# Side-chain replacements in a nanobody against ribose-5-phosphate isomerase A

The target is ribose-5-phosphate isomerase A from Nitrobacter hamburgensis.

Target sequence: MTLDALKRQAAARALEYVEDGMRLGLGTGSTAKHFVELLGERVRDGLKVVGVPTSEATRADAERCGIPLTTLDDLDRLDLTVDGADEIDPDLNLIKGGGGALLREKIVAAASERMIVIADETKWVAGLGRFPLPIEVIPFGLAATRRAIAEAFTKAGASGQMVVRKGPDGLAFVTDGGHWIFDAHLGQIPDASHLAGLLNPIPGVVEHGLFIGLARVAMLAGAQGIRVVERR

Starting nanobody, numbered sequentially: EVQLLESGGGLVQPGGSLRLSCAASGRPISKLIMAWFRQAPGKERELVSEIGRFGYIIYADSVKGRFTISRDNSKNTLYLQMNSLKPEDTAVYYCNAAVFRGFDEDSYWGQGTLVTVSS

A model of the two together, with the target as the first chain:
């Protein structure tokens, strides 16, 4: 079975939690795109929901699928967010941001009563950090921000090269918020919660890919079916 | 409050076919996630196939292309068509139904039906 087929199965399983009247956060990335497409099919069949997209890409996909959309200025809370992840550990802490949408994804997830993370089983890891950690930064003062981030890594027992993410044009990738991303190749992150706490106060850091305490449930699709993991 | 009753198991030669049935009562299967699991001697129970309320279908890699899950909502019955059976398909096959109440899941199991594939 292909990785894409597993992603679709995880998304289809998450759809079982959706009920009429829900206010939904709509994630970004290839797995979340399957969820948006499947949700759109149900809306066309009469399901009554409203969505808040986590990126301009997701907004466009959701509009194309006929999902009614709103904003977090119209709704200050959501019932359920469904989104993907780049890594998922046993405490349901995540690395996200491979798709460049981590800021809005984190804001939407934090506004939600529940977050379900959907993934193929290869995203399940014993410890975070093999996937490069995305850190969204303001371009102003980049060298100073890079130094402060490197110091935070050291304090958290981590180290690795930071690379400015490139877009398809070879220039720095620009997020929906107008920011840049460092991809930090740490290899392992001994204490993700500690590192997150060191990164957030840095003035040039907007947000980062460590999603601590946000995911309630993970749905992992593998050859043996869907594994549902709930946070303790 | 969902009761599941499997039938259709038996002894079959390699390469043969069987069709398992699971009669459900208590709730319409159209409102349930329905699945077949199997457990071979000395092994853990494993998912064979699942069909969701909205029509998604999952097959274990070991049965893909040989087994077909289906349901008949009017008869409230789940089916598993098993073709090209192999000795490694020998197991007790269980029908499973799941219902969600918000984020809580209730799960119901049948008694199982034995499938033996041997010459």
């Amino acid at each position: 079975m292909t990785l894409d087929a597993l992603k679709r199965q995880a998304a289809a399983r998450a759809l079982e939690y959706v009920e009429d009247g829900m206010r939904l956060g709509l994630g970004t990335g290839s797995t979340a795109k399957h969820f948006v497409e499947l949700l759109g099919e149900r809306v066309r069949d009469g399901l009554k929901v409203v969505g808040v997209p986590t990126s301009e890409a997701t907004r466009a996909d959701a509009e194309r699928c006929g999902i009614p959309l709103t904003t977090l200025d119209d709704l200050d809370r959501l019932d359920l967010t469904v989104d993907g992840a780049d890594e998922i550990d046993p405490d349901l802490n995540l690395i996200k941001g491979g798709g460049g949408a981590l800021l809005r994804e984190k804001i939407v997830a934090a506004a939600s009563e529940r977050m379900i993370v959907i993934a193929d089983e290869t995203k399940w890891v014993a410890g975070l950090g093999r996937f490069p950690l995305p850190i969204e930064v303001i371009p102003f003062g980049l060298a100073a921000t890079r130094r402060a981030i490197a110091e935070a890594f050291t304090k958290a027992g981590a180290s690795g090269q930071m690379v400015v993410r490139k877009g398809p044009d070879g220039l720095a990738f620009v997020t929906d918020g107008g920011h840049w991303i460092f991809d930090a190749h740490l290899g392992q992150i001994p204490d993700a919660s500690h590192l997150a706490g060191l990164l957030n106060p840095i003035p040039g850091v907007v947000e980062h890919g460590l999603f601590i305490g946000l995911a309630r449930v993970a749905m992992l699709a593998g050859a043996q079916g869907i594994r549902v993991v709930e946070r303790r | 409050e969902v009761q599941l009753l499997e039938s259709g198991g038996g002894l079959v030669q390699p390469g043969g076919s069987l069709r398992l049935s699971c009669a459900a009562s208590g709730r319409p299967i159209s409102k349930l996630i329905m699945a077949w699991f199997r457990q071979a001697p000395g092994k853990e129970r494993e998912l064979v196939s699942e069909i969701g309320r909205f029509g998604y279908i999952i097959y274990a890699d070991s049965v893909k292309g040989r087994f077909t899950i289906s349901r008949d909502n009017s008869k409230n019955t789940l089916y598993l068509q098993m073709n090209s059976l192999k000795p490694e398909d020998t197991a007790v096959y269980y029908c499973n139904a799941a219902v969600f109440r918000g984020f809580d899941e209730d799960s119901y199991w049948g008694q199982g039906t034995l499938v033996t594939v041997s010459s």

All structures and binding effects described here come from computation rather than measurement.

## R53G/G102I

The R53G/G102I variant is expected to be a weaker binder than the starting nanobody, the first parent sequence. It removes a charge from CDR2 and adds bulk to CDR3, but neither design has a reliable binding geometry, so contacts cannot explain the result.

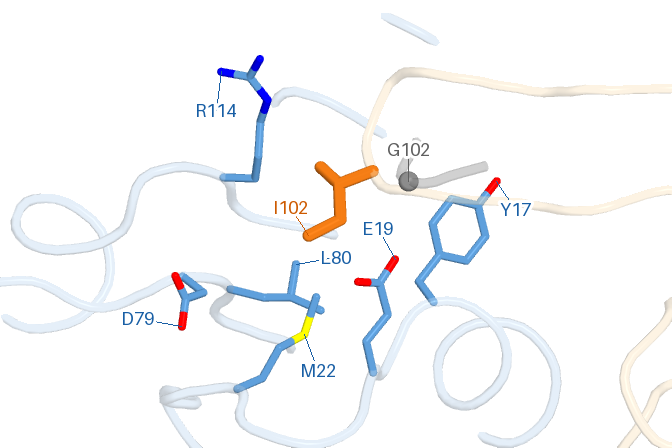
G102I near target Tyr17, Leu80 and Arg114, with the old side chain gray, the new one orange and target residues blue. Throughout, dashed lines are the polar contacts of just the one model drawn; the discussion ignores those that don't recur across predictions.

## G102S/E105P

G102S/E105P is also predicted to weaken binding. Both replacements restrict the CDR3 backbone, although the placement on the target remains too uncertain to show whether this matters.

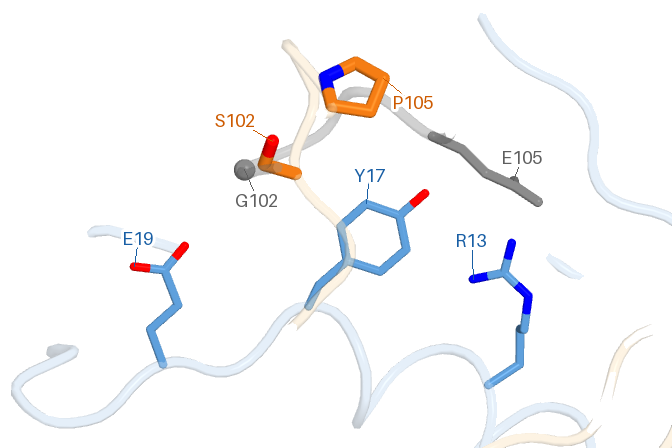
G102S/E105P with target Arg13, Tyr17 and Glu19.

## Y56L/F103E

With Y56L/F103E, a weaker binder is again expected. Two aromatic rings give way to an aliphatic side chain and an acid, and no dependable interface emerges.

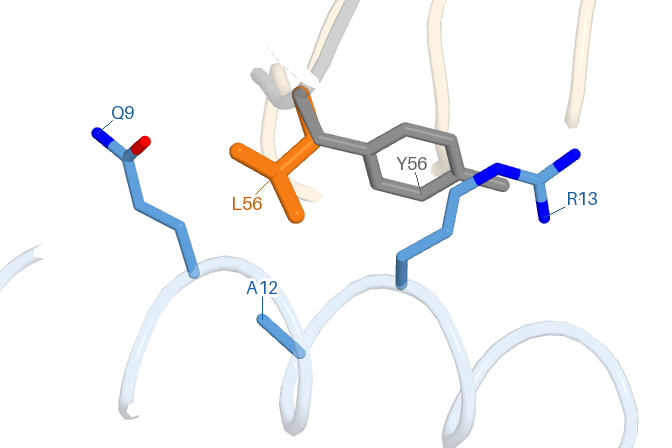
Y56L near target Gln9, Ala12 and Arg13, with the parent superimposed on the variant's pose.

## R53S/F54R

R53S/F54R lowers the predicted affinity. It moves a positive charge one place along CDR2 and removes a ring, leaving the binding mode unresolved.

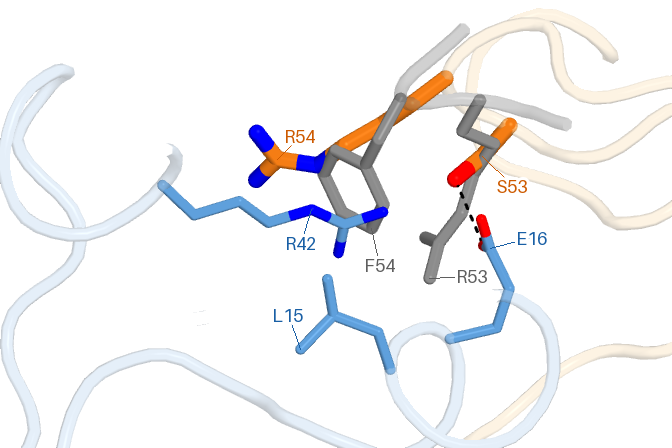
R53S/F54R beside target Leu15, Glu16 and Arg42.

## R53S/I58R

Combining R53S with I58R is likewise expected to give a weaker binder. The charge moves further along CDR2, still without interpretable contacts, and the starting nanobody remains the parent sequence.

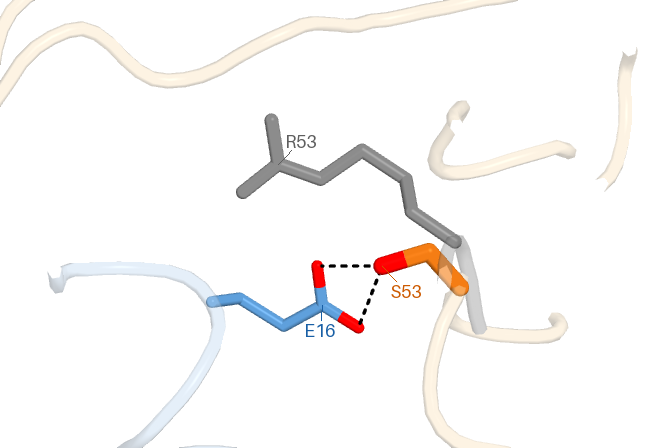
R53S beside target Glu16.

## Y56I/F100L

Y56I/F100L is expected to be a much stronger binder and becomes the parent sequence. The model now has a defined interface. Binder Ile56 rests against target Leu15, Glu41 and Arg42, while Leu100 in CDR3 lies against target Glu16 and Tyr17.

Aliphatic groups can pack against the carbon stems of charged residues as well as against nonpolar ones, and may fit here more easily than the larger rings. Either replacement, or both, could account for the gain.

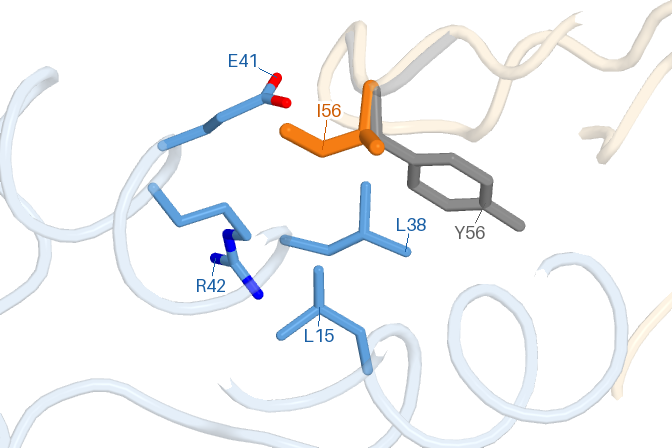
Y56I among target Leu15, Leu38, Glu41 and Arg42, with the parent superimposed on the variant's pose.

## D104G/E105K

Predicted binding falls sharply with D104G/E105K. In the parent, binder Asp104 only grazes target Tyr17, but Glu105 forms a salt bridge with target Arg13 and contacts Val228. The variant loses its defined placement, plausibly because lysine repels that arginine, although glycine may also loosen the loop.

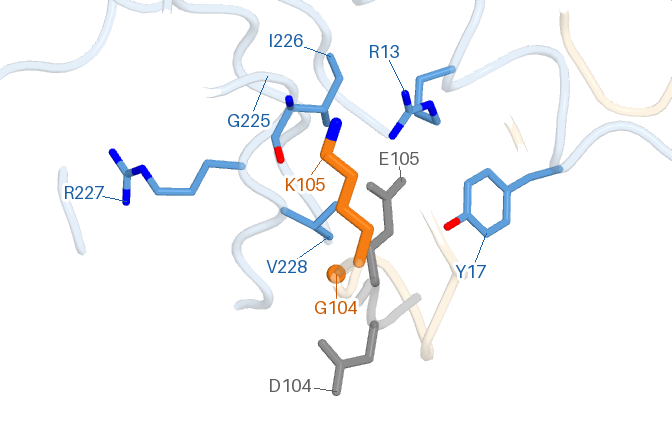
D104G/E105K superimposed on the parent's pose, near target Arg13, Tyr17 and Val228.

## F54Y/L100F

F54Y/L100F is expected to be a much weaker binder. Binder Tyr54 keeps the phenylalanine's contact with target Arg42, adds Glu16 and hydrogen bonds to the Val18 backbone. Binder Phe100 has the same partners as leucine.

However, the nanobody shifts: its Leu47 leaves target Met1 and Gln9, and its Glu50 loses a hydrogen bond to Gln9. These losses may outweigh the contacts gained here and elsewhere.

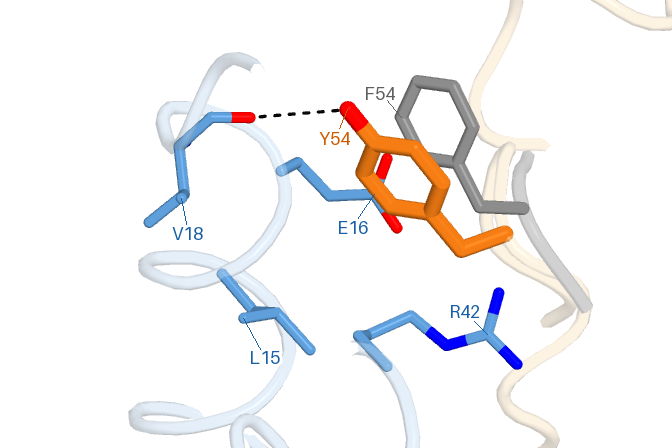
F54Y with target Leu15, Glu16, Val18 and Arg42.

## I56L/E105D

The conservative pair I56L/E105D is predicted to bind far more weakly. Binder Leu56 trades target Leu15 and Arg42 for Leu38, retaining Glu41. Binder Asp105 still pairs with target Arg13 and adds a hydrogen bond to Tyr17, but binder Glu50 loses its own salt bridge to Arg13. Altered branching and a shorter acid may disturb the surrounding fit.

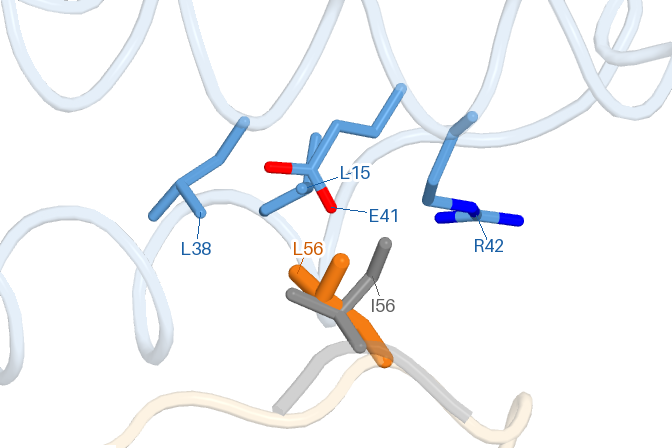
I56L among target Leu15, Leu38, Glu41 and Arg42.

## R53S/E105V

R53S/E105V is expected to bind about as well as the parent sequence, which is retained. Binder Ser53 hydrogen bonds to target Glu16 without the arginine's salt bridge, and binder Val105 only brushes target Arg13, Tyr17 and Val228. A new hydrogen bond from framework Glu44 to target Gln224 may compensate. Neither lost salt bridge appears indispensable.

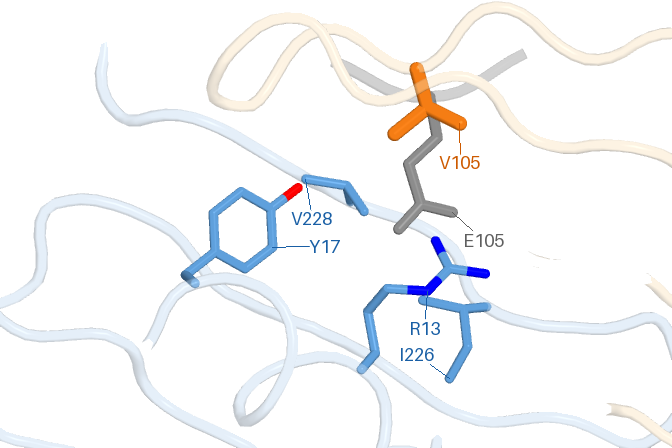
E105V near target Arg13, Tyr17 and Val228.

## G52L/F103L

From G52L/F103L, a much weaker binder is expected. In the parent, binder Gly52 sits just within reach of target Glu16, and binder Phe103 nestles among target Tyr17, Arg114, Ile116, Val217 and Glu230. The variant cannot be placed reliably. Leucine may crowd the first site, underfill the second, or both.

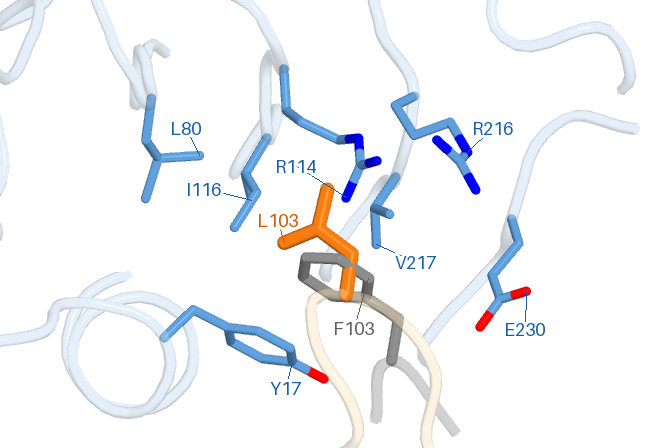
F103L among target Tyr17, Arg114, Ile116 and Val217.

## G102Y/E105D

G102Y/E105D greatly reduces predicted affinity. The parent's Gly102 backbone hydrogen bonds to target Tyr17, and its Glu105 pairs with target Arg13, whereas the variant has no settled interface. Tyrosine may disfavor a turn that glycine permits, but the shortened acid could also contribute.

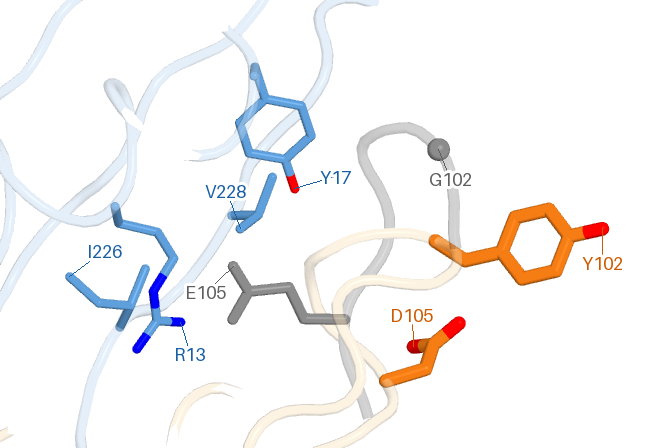
G102Y/E105D superimposed on the parent's pose, near target Arg13, Tyr17 and Val228.

## R53G/F54Y

R53G/F54Y is expected to be a stronger binder and is carried forward as the parent sequence. Binder Gly53 gives up the salt bridge to target Glu16 but keeps its backbone hydrogen bond. Binder Tyr54 extends the ring's packing from target Arg42 to Leu15 and Glu16, and hydrogen bonds to the Val18 backbone.

The nanobody shifts, losing the same Met1 and Gln9 contacts as in F54Y/L100F. This time, framework Glu44 and Leu47 gain hydrogen bonds to target Gln224 and Ala223, respectively. The contrast suggests that the value of Tyr54 depends on the residues at binder positions 53 and 100.

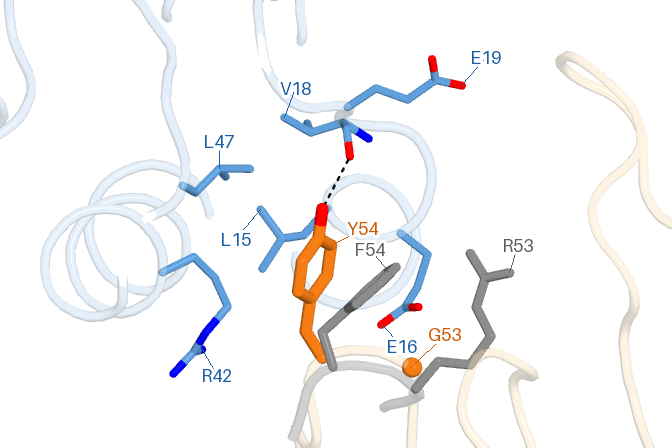
R53G/F54Y beside target Leu15, Glu16, Val18 and Arg42.

## I58L/L100F

For I58L/L100F, the prediction is much weaker binding. The parent's Ile58 packs against target Gln9 and its Leu100 against Glu16 and Tyr17, but the variant's orientation is uncertain. Both variants that restore Phe100 fare badly, suggesting a preference for leucine, although neither isolates it.

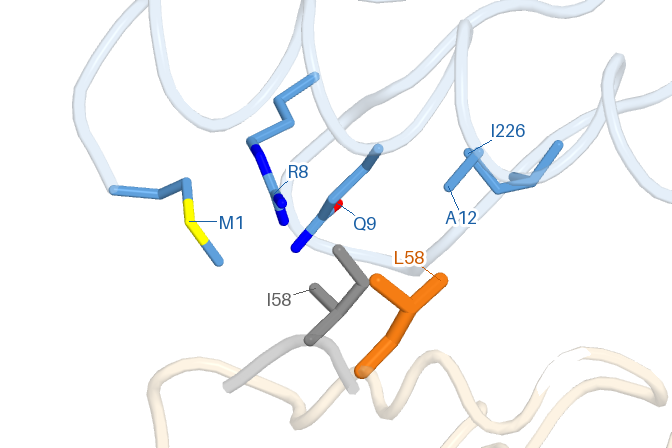
I58L near target Arg8, Gln9 and Ala12.

## Y54K/Y59M

Y54K/Y59M is expected to be a far weaker binder. Binder Lys54 still reaches target Leu15, Glu16 and Val18 but loses Arg42, while binder Met59 drops a marginal contact with target Met1. A positive charge is probably a poor substitute for a ring lying against arginine.

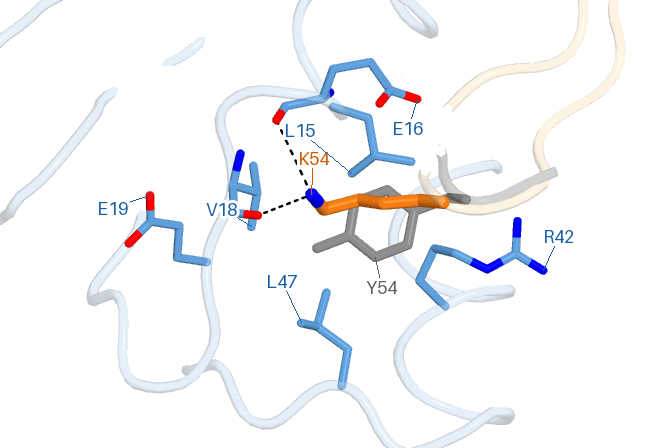
Y54K with target Leu15, Glu16, Val18 and Arg42.

## Y54T/I56L

A large loss of affinity is also computed for Y54T/I56L. Binder Thr54 contacts target Glu16 and Arg42 but loses Leu15 and the Val18 hydrogen bond. Binder Leu56 keeps target Leu38 and adds Ala12. Threonine may be too short, though leucine at 56 has now appeared in two unfavorable variants.

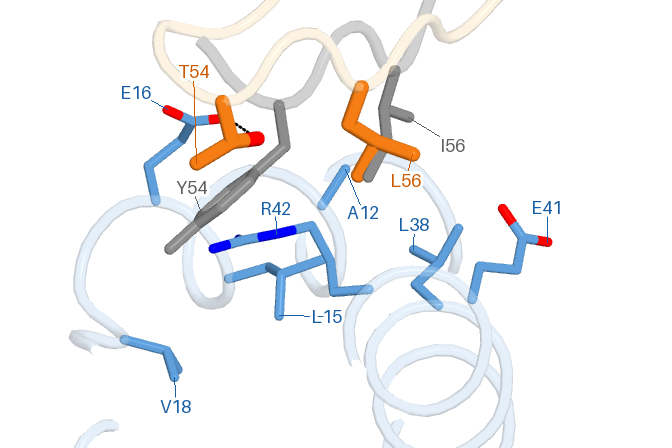
Y54T/I56L among target Ala12, Glu16, Leu38 and Arg42.

## F103W/D104S

F103W/D104S is expected to be a stronger binder, and both replacements are kept. Binder Trp103 meets the same target residues as phenylalanine, namely Tyr17, Leu80, Arg114 and Ile116, and its larger ring may cover them more fully. Binder Ser104 removes a negative charge close to target Glu230, probably relieving repulsion. The two contributions cannot be separated.

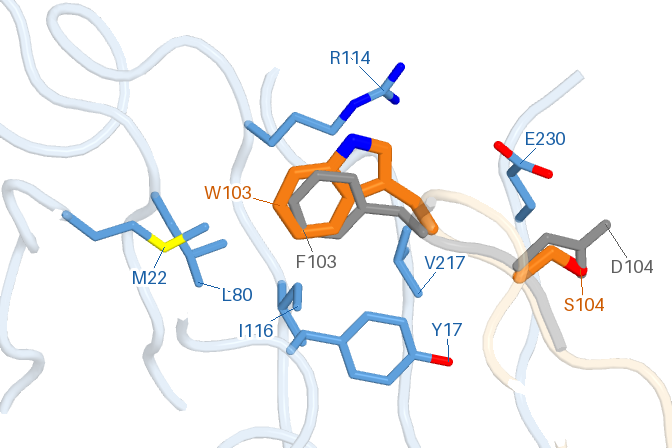
F103W/D104S among target Tyr17, Leu80, Arg114, Ile116 and Glu230.

## R53G/F54Y/Y56I/F100L/F103W/D104S

The best design overall combines these replacements. It has a confidently modelled interface and is expected to be a much stronger binder than the starting nanobody.

Final sequence: EVQLLESGGGLVQPGGSLRLSCAASGRPISKLIMAWFRQAPGKERELVSEIGGYGIIIYADSVKGRFTISRDNSKNTLYLQMNSLKPEDTAVYYCNAAVLRGWSEDSYWGQGTLVTVSS

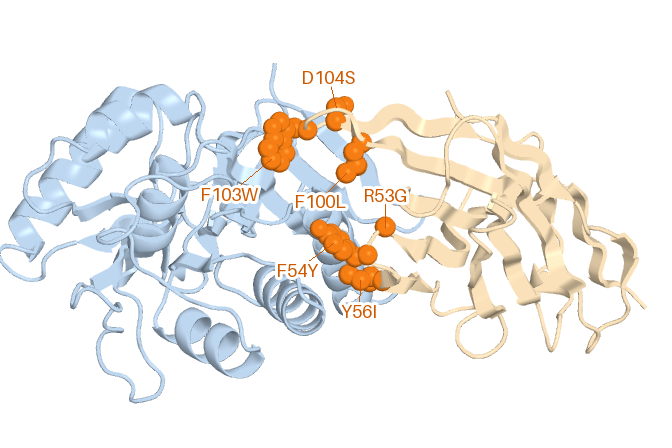
The final complex, with the target pale blue, the binder pale orange and the replaced side chains as orange spheres.

## What the target favors

The predictions favor aromatic side chains at two binder positions: tyrosine at 54, which spans target Leu15, Glu16 and Arg42 and reaches the Val18 backbone, and a large ring at 103, against target Tyr17, Leu80, Arg114 and Ile116. Aliphatic packing is preferred at binder Ile56, facing target Leu15 and Leu38, and at binder Leu100, facing Glu16 and Tyr17.

Small residues suit binder positions 52, 53 and 102, and neutral serine suits 104. Binder Glu50 and Glu105 complement target Arg13, although valine at 105 is tolerated alongside R53S. Binder Ile33, Ile57 and Ile58 and framework Phe37, Glu44, Leu47 and Asp61 complete the interface.

The predictions argue against bulk at binder positions 52 and 102, lysine or threonine at 54, leucine at 56 or 58, phenylalanine at 100, loss of the ring at 103, and lysine or aspartate at 105. Because the replacements come in pairs, each single-position preference remains an inference.